# Mutating a minibinder against gluconate 5-dehydrogenase

The target is gluconate 5-dehydrogenase from Pseudomonadota.

Target sequence: MSALFDLTGKTALVTGSARGLGFAYAEGLAAAGARVILNDIRETLLAESVDALASKGYSAHGAAFDVTSEEAIEKAFAELDAQDIHVDILINNAGIQYRKPMVELELEKLAKSD

Starting binder: RFEILPEQRRTQDEALRRGILVIIVNGDEAAYVLPEGRSLSERQKQDLLAFMKALLGPDVRAYIIDEDGNVLAEAPQ

Here is the predicted structure of the unmutated complex.
Amino acid sequence: MSALFDLTGKTALVTGSARGLGFAYAEGLAAAGARVILNDIRETLLAESVDALASKGYSAHGAAFDVTSEEAIEKAFAELDAQDIHVDILINNAGIQYRKPMVELELEKLAKSD
Amino acid sequence: RFEILPEQRRTQDEALRRGILVIIVNGDEAAYVLPEGRSLSERQKQDLLAFMKALLGPDVRAYIIDEDGNVLAEAPQ
């Protein structure tokens, strides 16, 4: 993340961010100065990812909610409100596992049929 | 049309209700969701597209979409 994008004072939520590209996006936002909220339904992985960013001196929090559940999403945002955490940016990344690109799914079919 | 997954739509709708800036990421594609009733100048469109590529990587295909996934602008390739 270039220094040209200063997010100091902003809060960013990245869904599906305990691992992979979501984590990389969260770290990039944190390096730009944002407070980041990581998300994953896998609580142990989430806690580890939050600790990883915190150990680098970044402001990081975890929100373990299921992005497939409307009730869980509403509760998660209400809980952030109760903590006076106001999200400015959503990186809506979770769902990539469920959505797998058409090409990727077709390659997996070919690999399995061998 | 940019695909908005059902689980992305639920989180998107809650975030938009709260005035949150929403970027959807689908593999090597990403889209800023323009809230209903808002418009962007050409400069603002270019700045948003550049922001997404800076954040997500230069190889990301960046779009501006409406809330239904209709493409309103895309970065040149």
């Amino acid at each position: 993340m270039s220094a040209l994008f200063d997010l100091t004072g902003k809060t960013a939520l990245v869904t599906g961010s305990a691992r992979g590209l979501g984590f990389a996006y969260a770290e990039g936002l944190a390096a730009a100065g944002a407070r980041v909220i990581l998300n994953d339904i896998r609580e142990t992985l989430l806690a580890e990812s939050v600790d990883a960013l915190a150990s680098k001196g970044y402001s990081a929090h975890g929100a373990a909610f299921d992005v497939t559940s409307e009730e869980a999403i509403e509760k998660a945002f209400a809980e952030l409100d109760a903590q006076d955490i106001h999200v400015d940016i959503l990186i809506n990344n979770a769902g990539i596992q469920y959505r797998k690109p058409m090409v990727e799914l077709e390659l997996e079919k070919l690999a399995k049929s061998d | 049309r940019f695909e908005i997954l059902p689980e992305q739509r639920r989180t998107q709708d809650e975030a938009l209700r709260r005035g949150i800036l929403v970027i959807i990421v689908n593999g090597d594609e990403a889209a800023y969701v323009l809230p209903e009733g808002r418009s962007l100048s050409e400069r603002q469109k270019q700045d948003l597209l550049a922001f997404m590529k800076a954040l997500l990587g230069p190889d990301v295909r960046a779009y501006i979409i409406d809330e239904d996934g209709n493409v309103l602008a895309e970065a040149p390739q």

All structures and binding changes described here are computational predictions, not experimental observations.

## The binder's helices and first strand

Step 1. The verdict on Gln8Arg/Ile20Val/Leu55Tyr/Leu56Phe is reduced predicted binding relative to the starting design, which remains the reference (the best design so far). In helix 1, Arg8 hydrogen-bonds to the target backbone at Asn93, where Gln8 reaches Asn92. In the following loop, the shorter Val20 loses target Phe77. In helix 2, Tyr55 extends beyond target Leu29 to Phe5, Leu7 and Ala32, while Phe56 adds target Ile91. Added contacts need not mean a better design, though no single mutation can be blamed here.

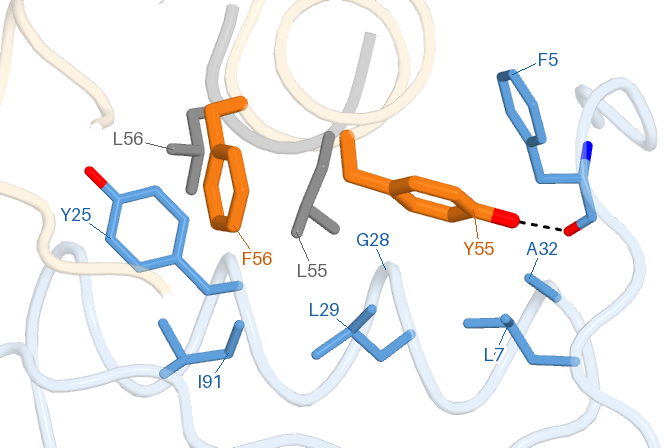
Leu55Tyr and Leu56Phe near target Phe5, Tyr25, Leu29 and Ile91, with old side chains in gray, new ones in orange and target residues in blue. The close-ups each come from a single predicted structure, whose polar contacts are dashed; the discussion ignores those that don't recur across predictions.

Step 2. Engineered into the reference, Arg10Asp/Leu21Trp/Asn26Tyr/Phe51Thr loosens modelled binding. On strand 1, Trp21 merely repeats leucine's contacts, and Tyr26 settles against target Ile96 and Arg99. Asp10 in helix 1 brings a negative charge beside target Glu70, while Thr51 in helix 2 gives up an aromatic contact with target Phe5. Repulsion and lost packing are both plausible costs.

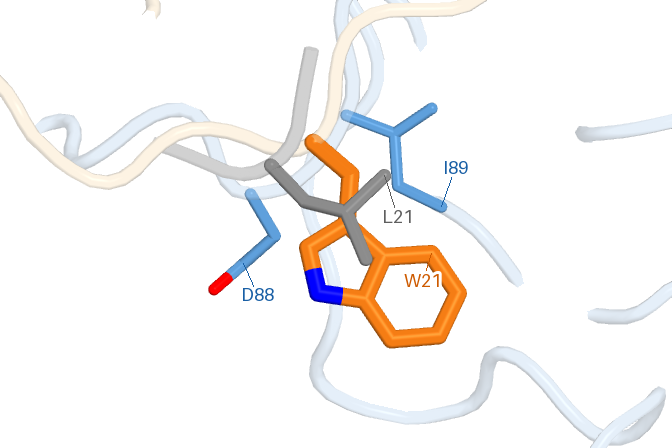
Leu21Trp beside target Asp88 and Ile89.

Step 3. Glu7Ser/Glu14Ala is probably a better binder, according to the prediction, and becomes the reference. Both mutations shorten side chains in helix 1. Ser7 keeps target Val67 and Thr68 but releases Gly95 and Tyr98. Ala14 still touches target Phe77 and removes a negative charge from beside target Glu74, which now forms salt bridges with binder Arg17 and Arg18. Binder Val25 also gains a backbone hydrogen bond with target Ala94. Trading repulsion for attraction may well outweigh the packing given up.

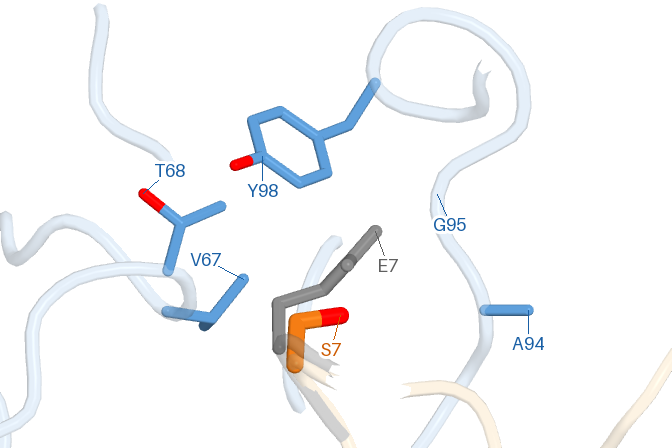
Glu7Ser near target Val67, Thr68, Gly95 and Tyr98.

Step 4. Carrying Leu56Phe, the binder is expected to attach more firmly, and the mutation joins the reference. The ring keeps leucine's contact with target Tyr25 and reaches Ile91, probably filling this hydrophobic patch more fully. Binder Val25 also meets target Asn93. The same mutation is part of the losing set in step 1, which shows how a combination can conceal a useful change.

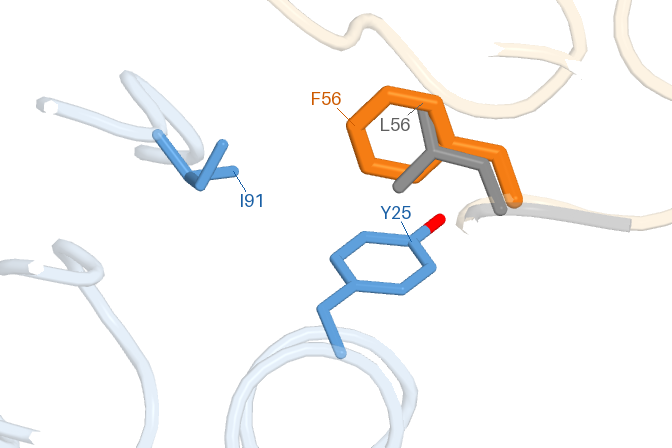
Leu56Phe with target Tyr25 and Ile91.

Step 5. Against the target, Ser7Glu makes for an essentially unchanged binder in the model, so Ser7 stays. The restored glutamate keeps target Thr68, loses Val67 and forms a salt bridge with Arg99. Because this reversal matters so little, Glu14Ala is the likelier source of the gain in step 3.

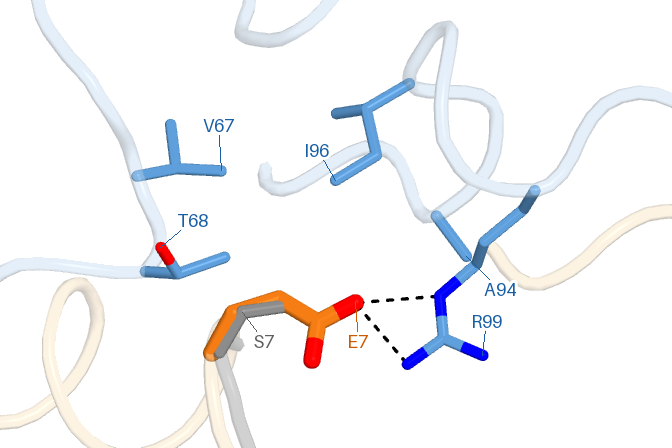
Ser7Glu near target Val67, Thr68 and Arg99.

Step 6. Once Leu21His/Ala50Thr/Phe51Trp/Phe56Trp is in the sequence, predicted affinity is lower. His21 preserves the strand's backbone bonds and adds target Leu4. In helix 2, Thr50 makes no lasting contact, both tryptophans keep the phenylalanines' partners, and Trp51 hydrogen-bonds to the backbone of target Phe5. However, binder Ala54 loses target Phe5, and binder Val25 loses target Asn93. The larger rings may be displacing their neighbours.

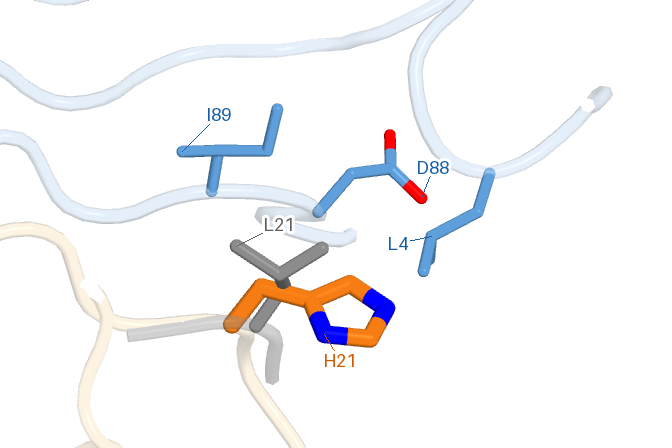
Leu21His with target Leu4, Asp88 and Ile89.

## Strand 1 and the loop before it

Step 7. The verdict on Ile24Leu is roughly unchanged predicted binding, and it is not adopted. Isoleucine only grazes target Asn92, whereas leucine rests against it. In helix 1, Arg10 gains a salt bridge with target Glu70 and Thr11 bonds to the backbone of target Val67, while Ser7 loses target Thr68. These rearrangements bring no clear net benefit.

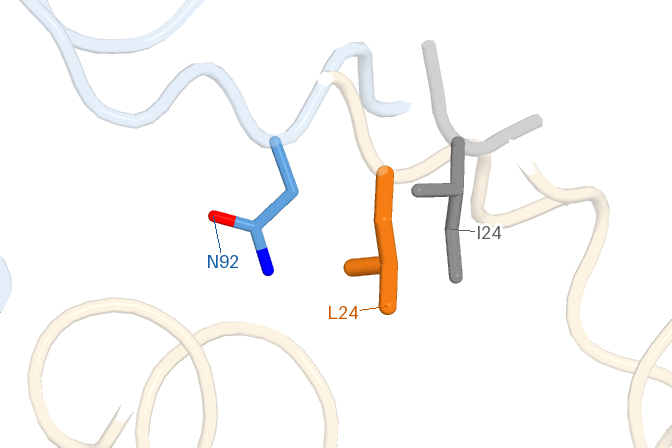
Ile24Leu beside target Asn92.

Step 8. Introduced into the reference, Ile24Asn/Tyr63Lys more or less preserves computed binding, so the reference stands. Asn24 hydrogen-bonds to target Asn92, while position 63, on strand 3, has no stable target partner either way. A new hydrogen bond often yields little, because both groups must give up bonds to water.

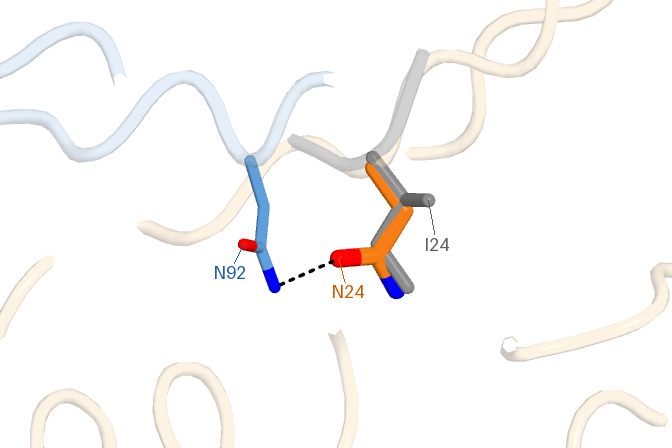
Ile24Asn beside target Asn92.

Step 9. Ile20Ala/Asn26Glu is probably a worse binder, going by the model. In the loop, Ile20 sits among target Phe77, Val87, Ile89 and Leu90; alanine keeps only Val87 of these and touches Asp88. Glu26 gains a salt bridge with target Arg99, but binder Gln8 loses its bond to the backbone of target Asn92, and binder Arg18 switches from target Glu74 to Asp81. Emptying the hydrophobic cluster may cost more than new charge pairs repay.

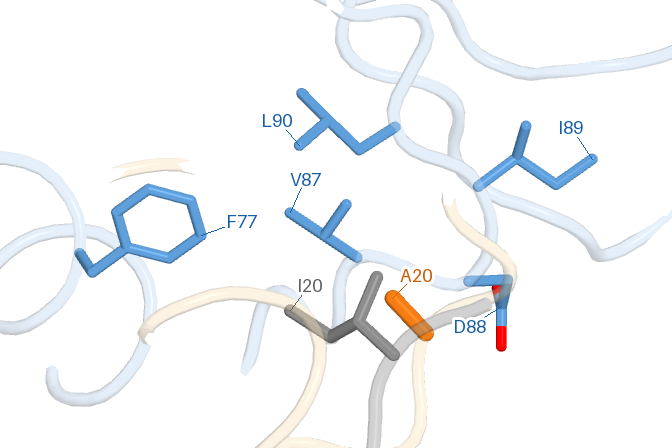
Ile20Ala among target Phe77, Val87, Asp88, Ile89 and Leu90.

## Helix 1 and the paired strands

Step 10. With Arg10Leu/Arg18Val/Val22Ala/Phe51Ile, the binder is predicted to attach far less firmly. Position 10 moves from target Glu70 to Thr68, and Ala22 on strand 1 still meets target Leu90. Val18 loses both the salt bridge to target Glu74 and the contact with Phe77, although binder Ala15 now touches that ring. Ile51 loses target Phe5 and Leu7. As in step 2, removing the ring at position 51 accompanies a decline, suggesting that hydrophobicity without the reach and shape is insufficient.

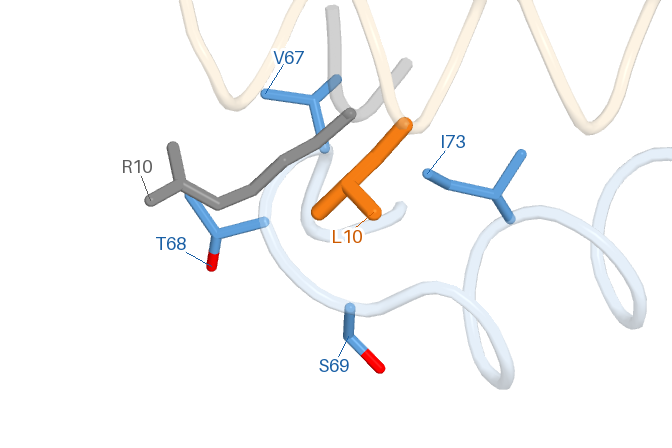
Arg10Leu near target Val67, Thr68 and Ile73, with the old binder laid onto the new pose.

Step 11. Against the target, Ser7Glu/Ile20Ala/Leu21Pro/Ile24Val makes for a much worse predicted binder. Glu7 retains target Thr68 but not Val67, Val24 only brushes target Asn92, and Ala20 again abandons most of its cluster. In the reference, Leu21 pairs backbone to backbone with target Asp88 and Leu90. Proline has no amide hydrogen to donate, and the Asp88 bond disappears along with the contact to target Ile89. Damage at the adjacent positions 20 and 21 could explain the size of the loss.

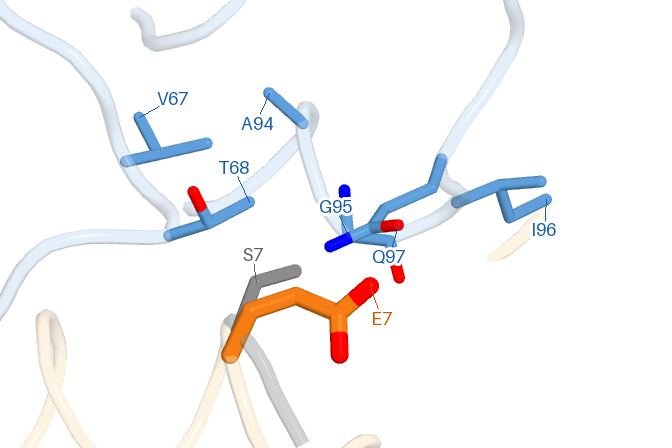
Ser7Glu near target Val67, Thr68, Ala94 and Gly95.

Step 12. Once Gln8Phe/Ile20Ala is in place, computed affinity is far lower. The binder shifts on the target, leaving Ala20 against target Asp88 alone. Phe8 keeps its backbone bond to target Asn92 and touches Gly95, but a phenyl ring cannot replace glutamine's side-chain hydrogen bond. Ile20Ala has now accompanied losses in several settings, which implicates it without isolating it.

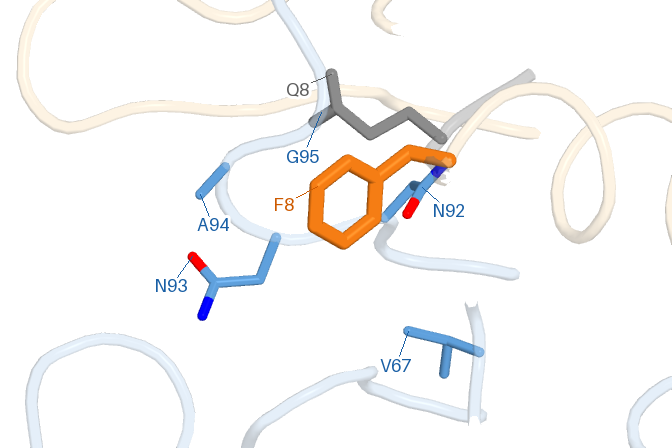
Gln8Phe near target Asn92 and Gly95, with the old binder laid onto the new pose.

Step 13. The verdict on Thr11Glu is reduced binding in the prediction. Threonine in helix 1 lies against target Leu90. Glutamate instead reaches target Val67, Ile73 and Asn92, hydrogen-bonding to the last, while binder Gln8 loses its bond to the Asn92 backbone. The likely costs are partly burying a charge and disturbing an existing polar contact.

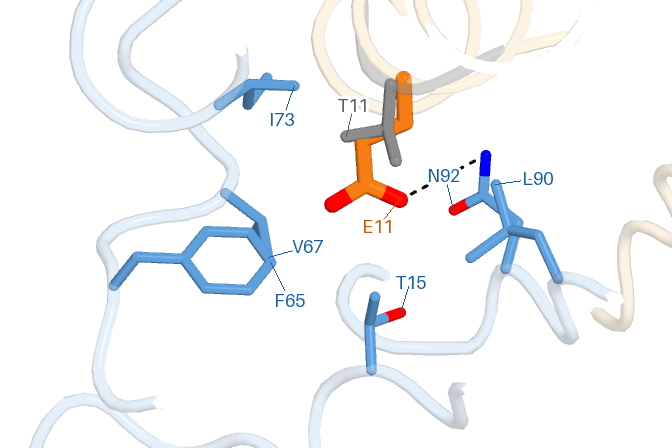
Thr11Glu among target Val67, Ile73, Leu90 and Asn92.

Step 14. Built into the reference, Arg17Pro/Ile24Glu greatly loosens predicted binding. The model cannot place this variant reliably, so its contacts offer no explanation. On chemical grounds, proline removes the charge that pairs with target Glu74 and may distort helix 1, while Glu24 puts a charge on the strand near target Asn92.

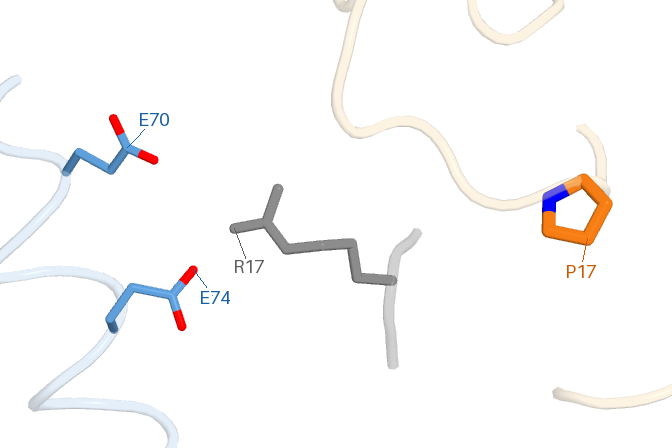
Arg17Pro near target Glu70 and Glu74, with the variant laid onto the earlier design's pose.

Step 15. Ile23Asn is predicted to give a worse binder. This strand residue keeps its backbone bonds to target Leu90 and Asn92 and still touches Ile91, though binder Phe51 loses target Leu7. Similar contacts can hide different chemistry: a polar amide is presumably a poorer partner for the hydrocarbon side chain of target Ile91.

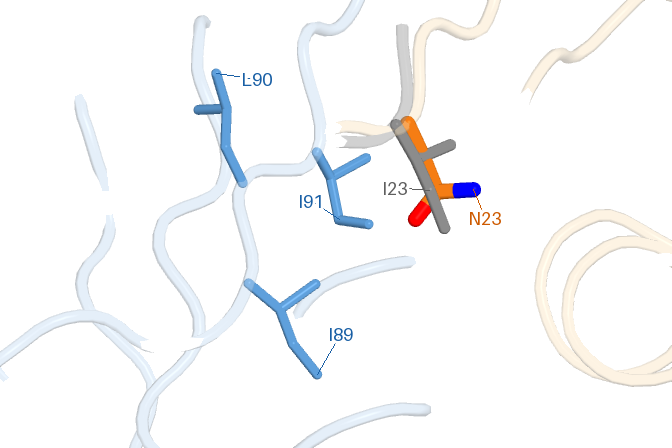
Ile23Asn beside target Ile89, Leu90 and Ile91.

## The rim of the interface

Step 16. Carrying Ile24Asn/Asn26Gln/Glu36Lys/Leu49Phe, the binder is expected to hold on more firmly, and all four mutations enter the reference. Asn24 hydrogen-bonds to target Asn92, while binder Ser7 loses target Thr68. Positions 26 (strand 1), 36 (a loop) and 49 (helix 2) have no persistent target contact before or after. Since the same Asn24 bond brings no clear gain in step 8, the contacts do not explain this improvement.

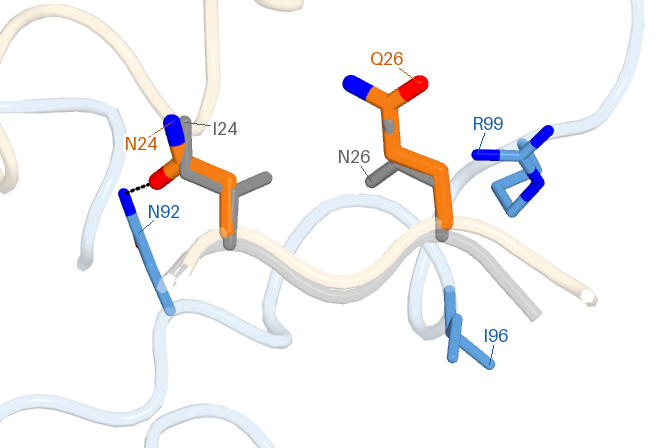
Ile24Asn and Asn26Gln near target Asn92, Ile96 and Arg99.

Step 17. Against the target, Glu3Pro/Ser7Glu/Gln12Met/Met52Gln makes for much the same predicted binding, and the set is not kept. In helix 1, position 7 only skims the target around Val67 and Gly95, as position 12 does at Leu90 and Asn92. Positions 3, in the opening loop, and 52, in helix 2, remain without steady partners. Such marginal involvement may explain the tolerance.

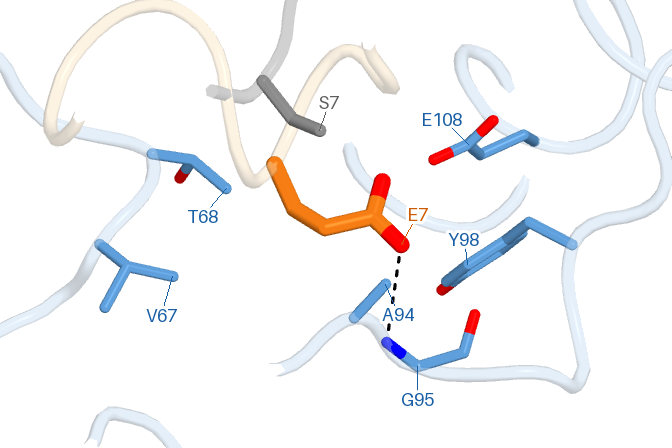
Ser7Glu near target Val67, Thr68, Gly95 and Tyr98.

Step 18. Once Ala50Met is in the sequence, modelled affinity is about the same, and alanine stays. Both side chains make only glancing contact from helix 2 to target Phe5, so the extra length apparently finds nothing to fill.

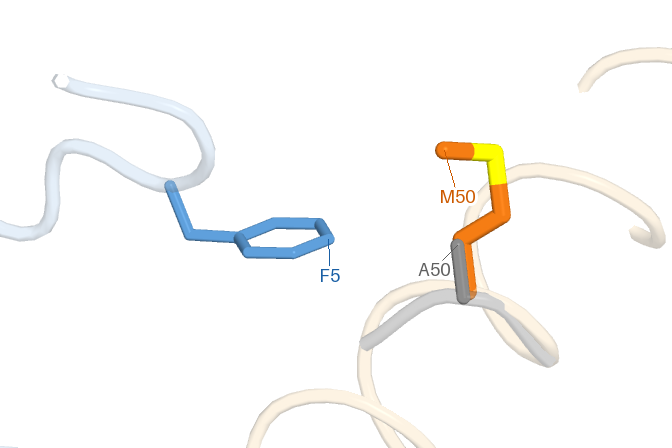
Ala50Met beside target Phe5.

## The whole interface

The best design overall is the reference from step 16, predicted to bind far better than the start. It carries Glu7Ser/Glu14Ala/Ile24Asn/Asn26Gln/Glu36Lys/Leu49Phe/Leu56Phe.

Final binder: RFEILPSQRRTQDAALRRGILVINVQGDEAAYVLPKGRSLSERQKQDLFAFMKALFGPDVRAYIIDEDGNVLAEAPQ

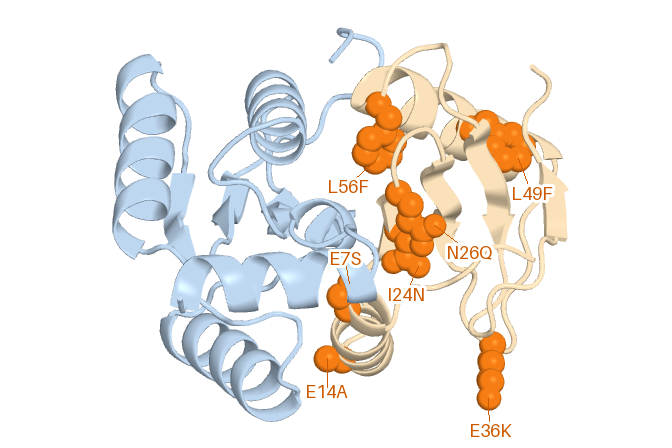
The final complex, with the target in pale blue, the binder in pale orange and side chains that differ from the start as orange spheres.

The predictions favor a binder strand whose backbone, at positions 21, 23 and 25, pairs with target Asp88, Leu90 and Asn92. Hydrophobic side chains support this pairing: Ile20 in the cluster around target Phe77, and Ile23 against target Ile91. In helix 2, they favor phenylalanine at 56, against target Tyr25 and Ile91, and probably at 51, against target Phe5 and Leu7.

In helix 1, the favored arrangement has Gln8 hydrogen-bonding to target Asn92, small uncharged residues at 11 and 14, and arginines at 17 and 18 pairing with target Glu74. Single mutations support the preferences at binder positions 11, 23 and 56; the others are inferred from combinations. Binder positions 7, 24 and 50 tolerate some variety.

The predictions argue against acidic side chains beside target Glu70 or Glu74. On the binder, they also discourage glutamate at 11, a polar residue at 23, shrinking Ile20 or Phe51, and proline within helix 1 or the pairing strand.